User: The target is a ParB/Srx family N-terminal domain-containing protein from Vibrio.

Target sequence: MQNHLIITDQERSDDVEIISVDKLREFYNPFSAWFELMGSPITKEEVFACIEAGEAELVFTELFTQADKFTEEQANKARKNHIKKIAYFVVNGFRDPIDVECLDSDDFRINDGNHRLCAAIILGYTHIKAYLGGFLDCAYEAELLTES

Starting nanobody, numbered sequentially: QVQLVESGGGLVQAGGSLRLSCAVSGRSVSTLDMGWFRQAPGKEREFVAGINSAIDRTYVADSAKGRFTISRDNAKNSVYLQMDSLKPEDTALYYCAAVLAVPHLNVRNEGVYLYWGQGTQVTVSS

Predicted starting complex, target first:
């Protein structure tokens, strides 16, 4: 099933922001979002290999809140599914804003959208749509947002 | 194993022309997004021209617009950069770069490419 990330303006919020990918990366690496369970960051090479194999797919990805319960085989399968989902967004694009919590001027959490942020990086995007929660002054201090 | 080999650089007087070639091996050039980048001494590497093969579209940096043309020859598995009306500020080491073609790739961003050539020197004398 092909499941395009909906880029239609279905959001009614005035708080969708356009934030800098490069500045966010100074404080957060989405390729390492699942590091505790998988032992290493996902690489661009793995994503492109998945695309070349025709395996890009919008799949369900398991939460890794209980990593000590996963076998090596389960962790490898989860890694493959994360790669497939990132690859899906690289090939098909995406529209939905990511969800970022601003905890401090150097501390940001992605509540939702790690795969989309990985895809944006792979595609070379300089900016991404985001909902920003928490302390918005921190986003300005970190230069995720700039005043014009 | 994609490999890229640039050629065609050299010394040329201002106002002259050169054609750079990027020979691709290991994969059909038609399946790759490609870019030309250049780096002058003491400067950061900058985008010159690129092809998104997934949508068959070419791009040229503003500094080279109207003077440089990028093209692809599938039969020779090569990409070319035709450089006309050369200026001393075009003096640089020119690199070609490649990655698997996808429709949404920002070909201007050097960070998207996985394969790079070794570069060919272009020197434009005044």
């Amino acid at each position: 099933m092909q499941n395009h990330l909906i880029i239609t303006d279905q959001e009614r919020s005035d708080d969708v922001e356009i934030i800098s990918v490069d500045k966010l990366r100074e404080f957060y690496n989405p390729f390492s979002a699942w590091f505790e369970l998988m032992g290493s960051p996902i690489t661009k090479e793995e994503v492109f290999a998945c695309i070349e194999a025709g395996e890009a797919e919008l799949v369900f990805t398991e939460l890794f809140t209980q990593a000590d319960k996963f076998t090596e085989e389960q962790a490898n399968k989860a890694r493959k599914n994360h790669i497939k989902k990132i690859a899906y967004f690289v090939v098909n694009g995406f529209r939905d804003p990511i969800d970022v919590e601003c905890l401090d001027s150097d501390d940001f959490r992605i509540n939702d959208g790690n795969h989309r942020l990985c895809a944006a990086i792979i595609l070379g995007y300089t900016h991404i749509k985001a909902y920003l929660g928490g302390f918005l002054d921190c986003a300005y201090e970190a230069e995720l947002l700039t005043e014009s | 194993q994609v490999q890229l080999v640039e050629s065609g650089g050299g010394l040329v007087q201002a106002g002259g022309s050169l054609r750079l070639s990027c020979a691709v091996s290991g994969r059909s050039v038609s399946t790759l997004d490609m870019g030309w980048f250049r780096q002058a001494p003491g400067k950061e590497r900058e985008f010159v021209a690129g092809i998104n093969s997934a949508i068959d579209r070419t791009y040229v940096a503003d500094s080279a617009k109207g003077r440089f043309t990028i093209s692809r020859d599938n039969a020779k598995n090569s990409v070319y950069l035709q450089m006309d009306s050369l200026k001393p500020e075009d003096t640089a080491l020119y690199y070609c770069a490649a990655v698997l073609a996808v429709p949404h790739l920002n070909v201007r961003n050097e960070g998207v490419y996985l394969y790079w050539g070794q570069g060919t020197q272009v020197t434009v004398s005044s």

Expert: All structures and binding effects here are model predictions, so experiments might show something different.

User: Can you tell me whether R27N improves or worsens binding to the target?

Expert: Neither; it is predicted to be about neutral. Arg27, in the binder's CDR1, forms a salt bridge with the target's Glu52, whereas the shorter, uncharged Asn only grazes that residue. This suggests the salt bridge contributes little. The starting design remains the running best.

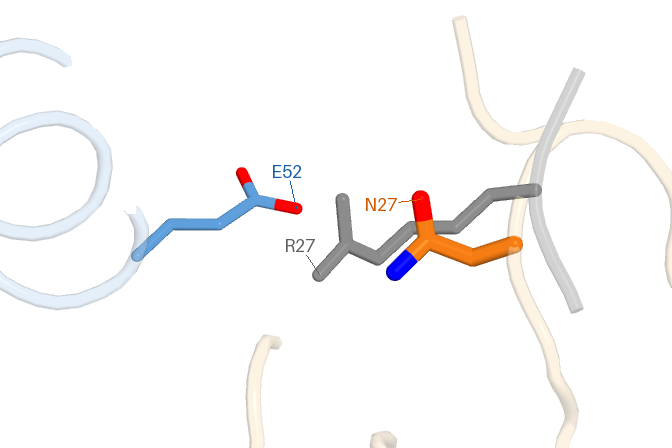
R27N beside the target's Glu52, with the old side chain in gray, the new one in orange and target residues in blue. Throughout, dashed lines are the polar contacts of just the one model drawn; the discussion ignores those that don't recur across predictions.

User: Does L105T render the binder less effective at binding the target?

Expert: Yes, it is predicted to be less effective. Leu105, in CDR3, packs against the target's Leu123. Thr hardly reaches it, and the binder's Leu100 also loses its contact with the target's Glu52. A smaller, more polar side chain probably covers this hydrophobic spot poorly, so Leu105 stays.

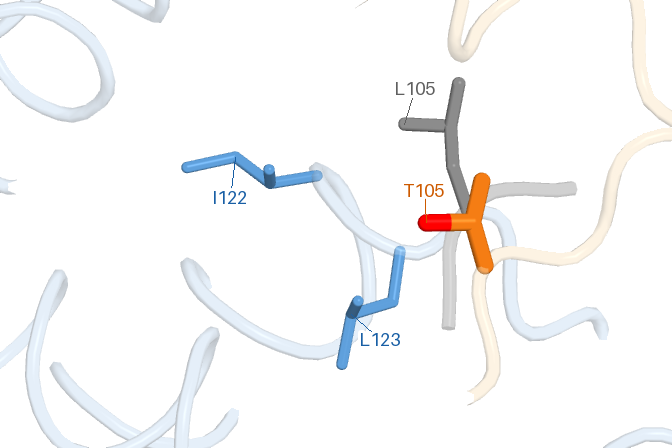
L105T with the target's Ile122 and Leu123.

User: Is R27H likely to strengthen binding?

Expert: No, it is predicted to be roughly neutral. His replaces the salt bridge to the target's Glu52 with a hydrogen bond. Since a salt bridge, a hydrogen bond and a glancing contact all fare alike, this CDR1 position appears tolerant. The running best keeps Arg27.

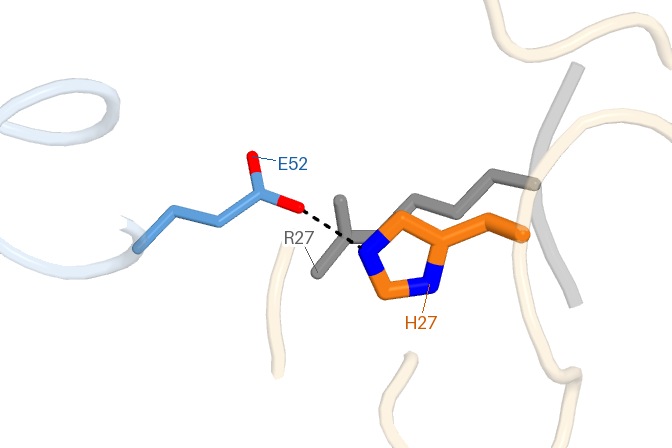
R27H next to the target's Glu52.

User: Is the G111E mutant worth pursuing for binding?

Expert: Yes, it is predicted to bind better. Gly111, in CDR3, hydrogen-bonds through its backbone to the target's Lys44. Glu preserves that bond and adds a salt bridge with the target's Arg25. The gain plausibly comes from reaching a positive charge that glycine, with no side chain, leaves unused. This mutant becomes the running best.

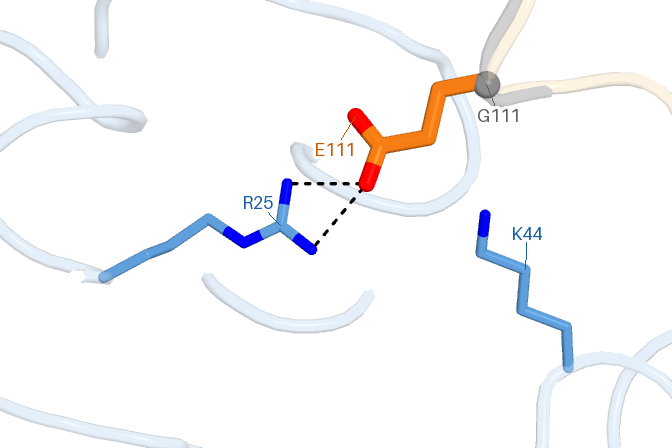
G111E with the target's Arg25 and Lys44.

User: Can you tell me whether V102A improves or worsens binding?

Expert: It greatly worsens predicted binding. Val102, in CDR3, rests against the target's Ile51 and Val90. With Ala, the binder has no reliable modelled placement, so there are no new contacts to describe. Removing two methyl groups probably leaves this hydrophobic patch underfilled. Val102 is retained.

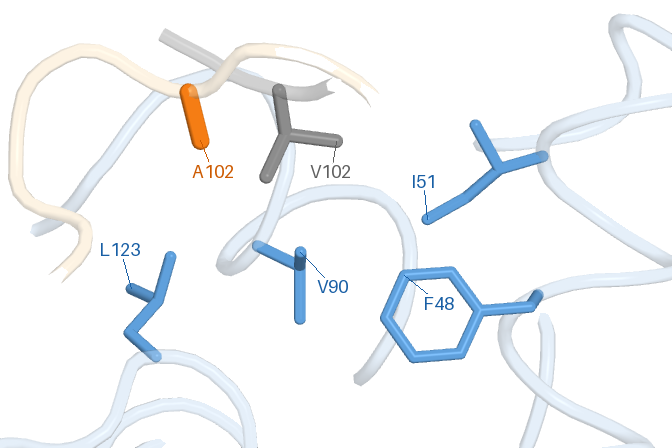
V102A among the target's Phe48, Ile51, Val90 and Leu123.

User: Does H104L make the binder less effective?

Expert: No, it is predicted to be more effective. In the running best, His104 of CDR3 packs against the target's Asn92 and Leu123, donates a hydrogen bond to the backbone of Asn92, and uses its own backbone to bond with the target's Tyr125.

Leu gives up the bond to Asn92 but keeps the rest. A nonpolar side chain beside Leu123 seems to be worth more than that hydrogen bond, perhaps because it is easier to bury away from water. The running best now carries G111E and H104L.

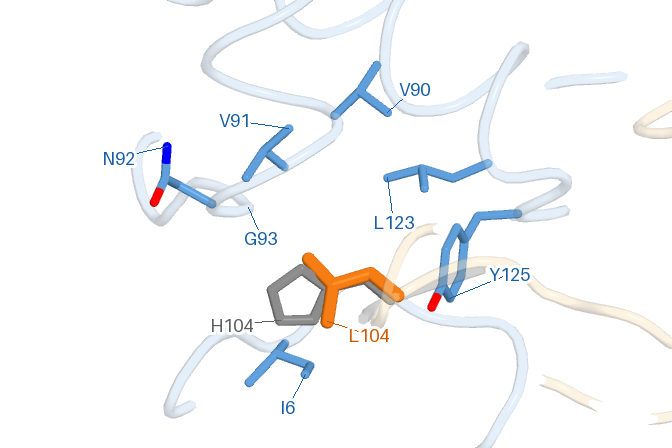
H104L with nearby target residues, including Asn92, Leu123 and Tyr125.

User: Is L114Y likely to strengthen binding?

Expert: No, it is expected to weaken it sharply. Leu114, in CDR3, lies against the target's Lys44, Glu45 and Phe48, and the Tyr mutant yields no trustworthy complex. Although an aromatic ring might seem a natural partner for Phe48, Tyr may be too bulky and rigid for the space that Leu fills. Leu114 stays.

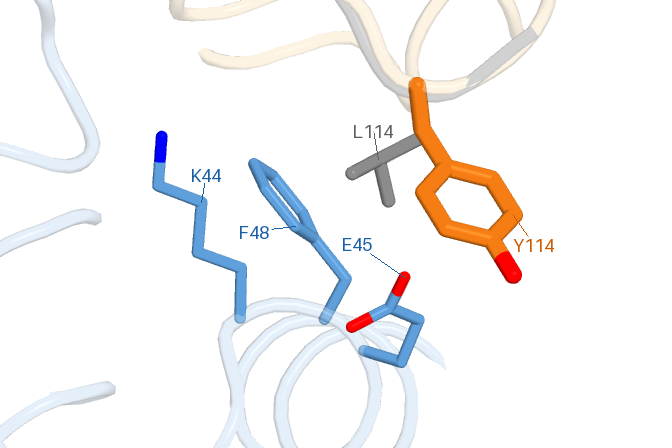
L114Y laid onto the earlier design's pose, beside the target's Lys44, Glu45 and Phe48.

User: Is the L104D mutant worth pursuing?

Expert: No, it is predicted to bind far worse. Leu104 packs against the target's Asn92 and Leu123 and makes a backbone hydrogen bond to Tyr125. With Asp, no dependable binding arrangement emerges. A short, charged side chain probably loses hydrophobic contact and is also costly to strip of water. The running best is unchanged.

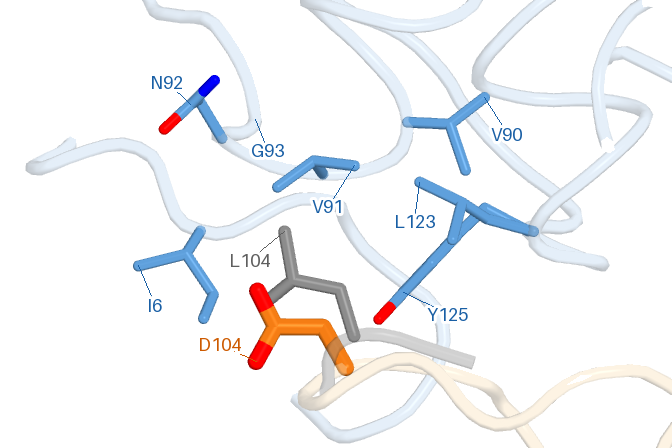
L104D overlaid on the earlier design's pose, near the target's Asn92, Leu123 and Tyr125.

User: Can you tell me whether P103K improves or worsens binding?

Expert: It improves predicted binding. Pro103, in CDR3, has no consistent contact with the target, and Lys only brushes the target's Val91. Meanwhile, the binder's Leu114 stops packing against the target's Lys44. These contacts do not explain the gain. One possibility is that removing proline's backbone constraint lets the neighbouring Val102 and Leu104 settle more comfortably. P103K joins G111E and H104L in the running best.

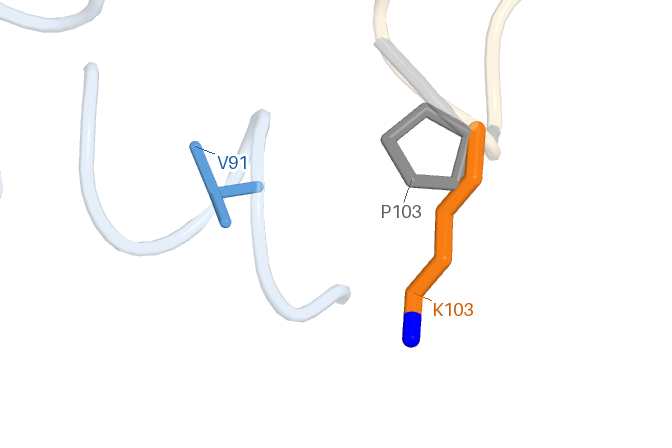
P103K beside the target's Val91.

User: Does V102R render the binder less effective?

Expert: Yes, far less effective, according to the prediction. Val102 sits against the target's Ile51 and Val90, while the Arg mutant cannot be placed on the target with confidence. Arg would bring a long, charged side chain into nonpolar surroundings. Taken with the Ala result, this suggests the site needs both hydrophobic character and a close match in size. Val102 stays.

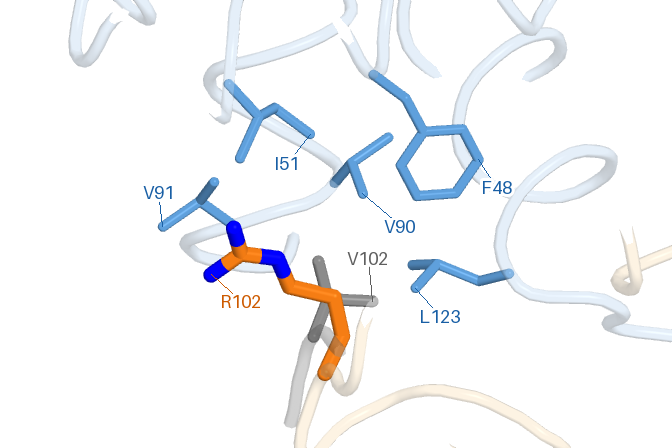
V102R among the target's Phe48, Ile51, Val90, Val91 and Leu123.

User: Is L104N likely to strengthen binding?

Expert: No, it is predicted to weaken it. Asn retains Leu104's packing against the target's Leu123 and its backbone bond to Tyr125, but loses the contact with Asn92. The binder's Val102 also comes away from the target's Ile51.

Asn resembles Leu in shape, so polarity is a likely culprit. That fits the whole series at this position: Leu does best, the polar His and Asn do less well, and the charged Asp does much worse. Leu104 is kept.

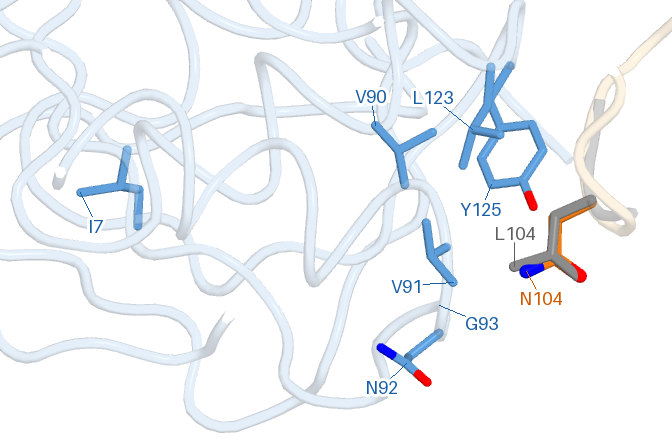
L104N with surrounding target residues, including Asn92, Leu123 and Tyr125.

User: Is the L105E mutant worth pursuing for binding?

Expert: No, its predicted binding is much worse. Leu105 packs against the target's Leu123, and with Glu there is no convincing modelled complex. A carboxylate is presumably a poor partner for that hydrophobic side chain, in line with the milder setback from the polar but uncharged Thr. The substitution is dropped.

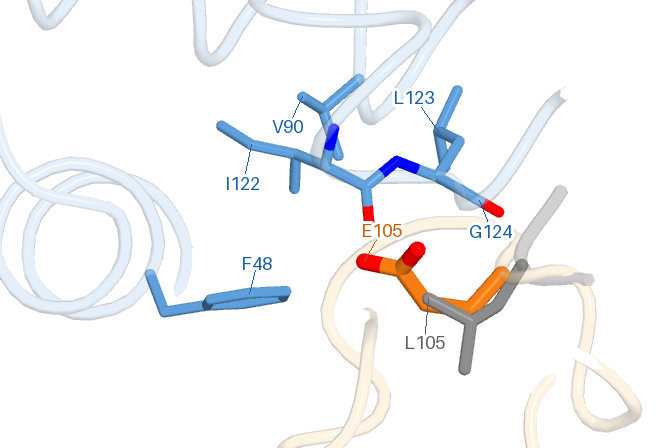
L105E laid onto the earlier design's pose, near the target's Phe48, Val90, Ile122, Leu123 and Gly124.

User: Can you tell me whether L105I improves or worsens binding?

Expert: It worsens predicted binding by a large margin. Like Leu, Ile packs against the target's Leu123, and it even adds a contact with Phe48. However, the binder's Val102 loses its packing against the target's Ile51.

Those changes alone hardly account for so large a drop. Ile, like Thr, branches right next to the backbone, and both mutants lose a contact elsewhere in CDR3, so that shape may shift the loop. Being hydrophobic is apparently not enough here, and Leu105 remains.

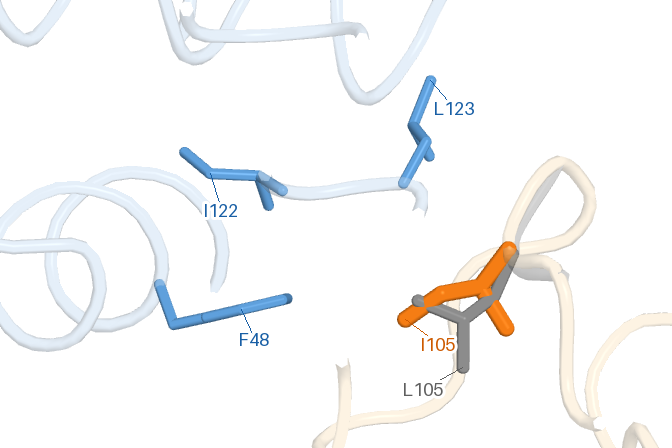
L105I with the target's Phe48, Ile122 and Leu123.

User: Does L114K make the binder less effective?

Expert: Yes, it is predicted to be much less effective. Leu114 packs against the target's Glu45 and Phe48 in the running best. Lys loses Phe48 and only skims Glu45, forming no salt bridge despite their opposite charges. The binder's Glu111 also loses its backbone bond to the target's Lys44. Together with the Tyr result, this points to a need for a medium-sized nonpolar side chain, so Leu114 is kept.

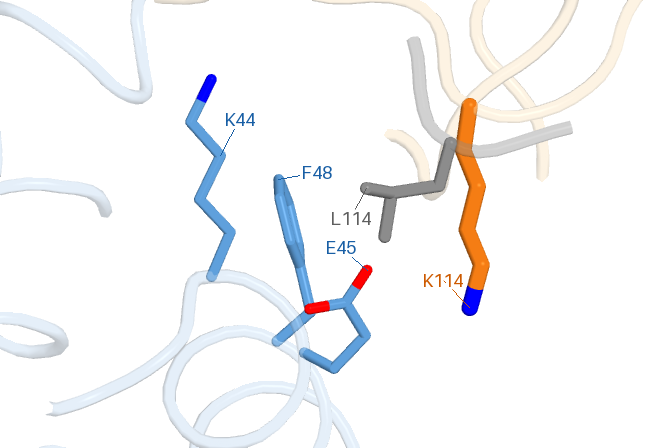
L114K beside the target's Lys44, Glu45 and Phe48.

User: Is E111Q likely to strengthen binding?

Expert: No, the prediction is that it weakens it. Glu111 forms a salt bridge with the target's Arg25, though it also lies near the like-charged Asp22. Gln removes that potential repulsion and keeps the backbone bond to Lys44, and the binder's Leu114 regains its contact with Lys44. But the salt bridge becomes an ordinary hydrogen bond.

Because Gln and Glu are nearly the same size, the charge itself appears to matter, with attraction to Arg25 outweighing any cost from Asp22. Glu111 stays.

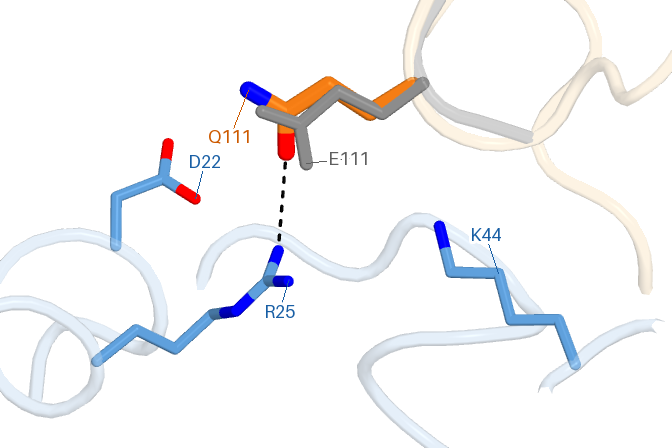
E111Q with the target's Asp22, Arg25 and Lys44.

User: Is the V112G mutant worth pursuing?

Expert: No, it is expected to bind far worse. Val112, in CDR3, makes only light contact with the target's Ile122, Leu123 and Gly124. Gly still grazes Ile122 and Gly124 but loses Leu123, while the binder's Leu114 picks up a contact with the target's Lys44. Such small changes do not explain the size of the loss. Val may help hold the loop in shape, which the more flexible glycine would do poorly. Val112 is retained.

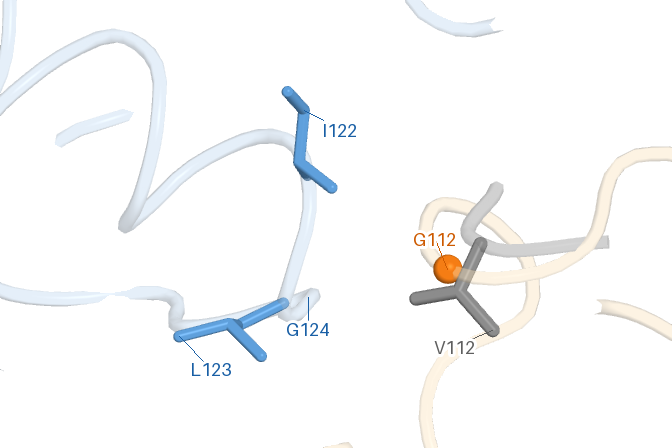
V112G near the target's Ile122, Leu123 and Gly124.

User: Which design is best overall?

Expert: The one carrying P103K, H104L and G111E. It is predicted to bind far better than the starting nanobody, and its interface is modelled with confidence.

Final sequence: QVQLVESGGGLVQAGGSLRLSCAVSGRSVSTLDMGWFRQAPGKEREFVAGINSAIDRTYVADSAKGRFTISRDNAKNSVYLQMDSLKPEDTALYYCAAVLAVKLLNVRNEEVYLYWGQGTQVTVSS

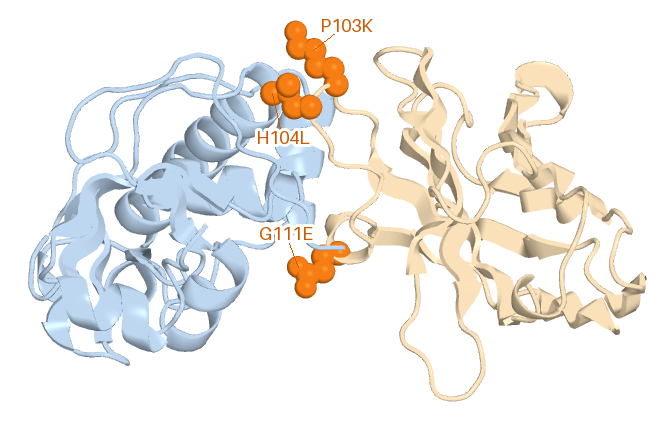
The whole final complex, with the target in pale blue, the binder in pale orange and the side chains that differ from the start as orange spheres.

User: What does this target want from a binder?

Expert: The predictions favor a CDR3 that lays closely fitting nonpolar side chains over the target's Phe48, Ile51, Val90 and Leu123. That means Val at binder position 102 against Ile51 and Val90, Leu at 104 and 105 against Leu123, and Leu at 114 against Phe48 and Glu45. The binder's Val99 and Leu100 add packing on Phe48, and its Asn106 and Asn109 hydrogen-bond to the target's backbone at Gly124, although these positions are not tested by substitution.

They also favor a negative charge at 111 to pair with the target's Arg25, Lys over Pro at 103, and Val over Gly at 112, the last two possibly for the sake of loop shape. Position 27 accepts Arg, Asn or His about equally.

The substitutions to avoid, on these predictions, are charged residues at 102, 104, 105 or 114, polar replacements for Leu104 or Leu105, and changes that disturb the fit: a smaller side chain at 102, an aromatic ring at 114, or branching next to the backbone at 105.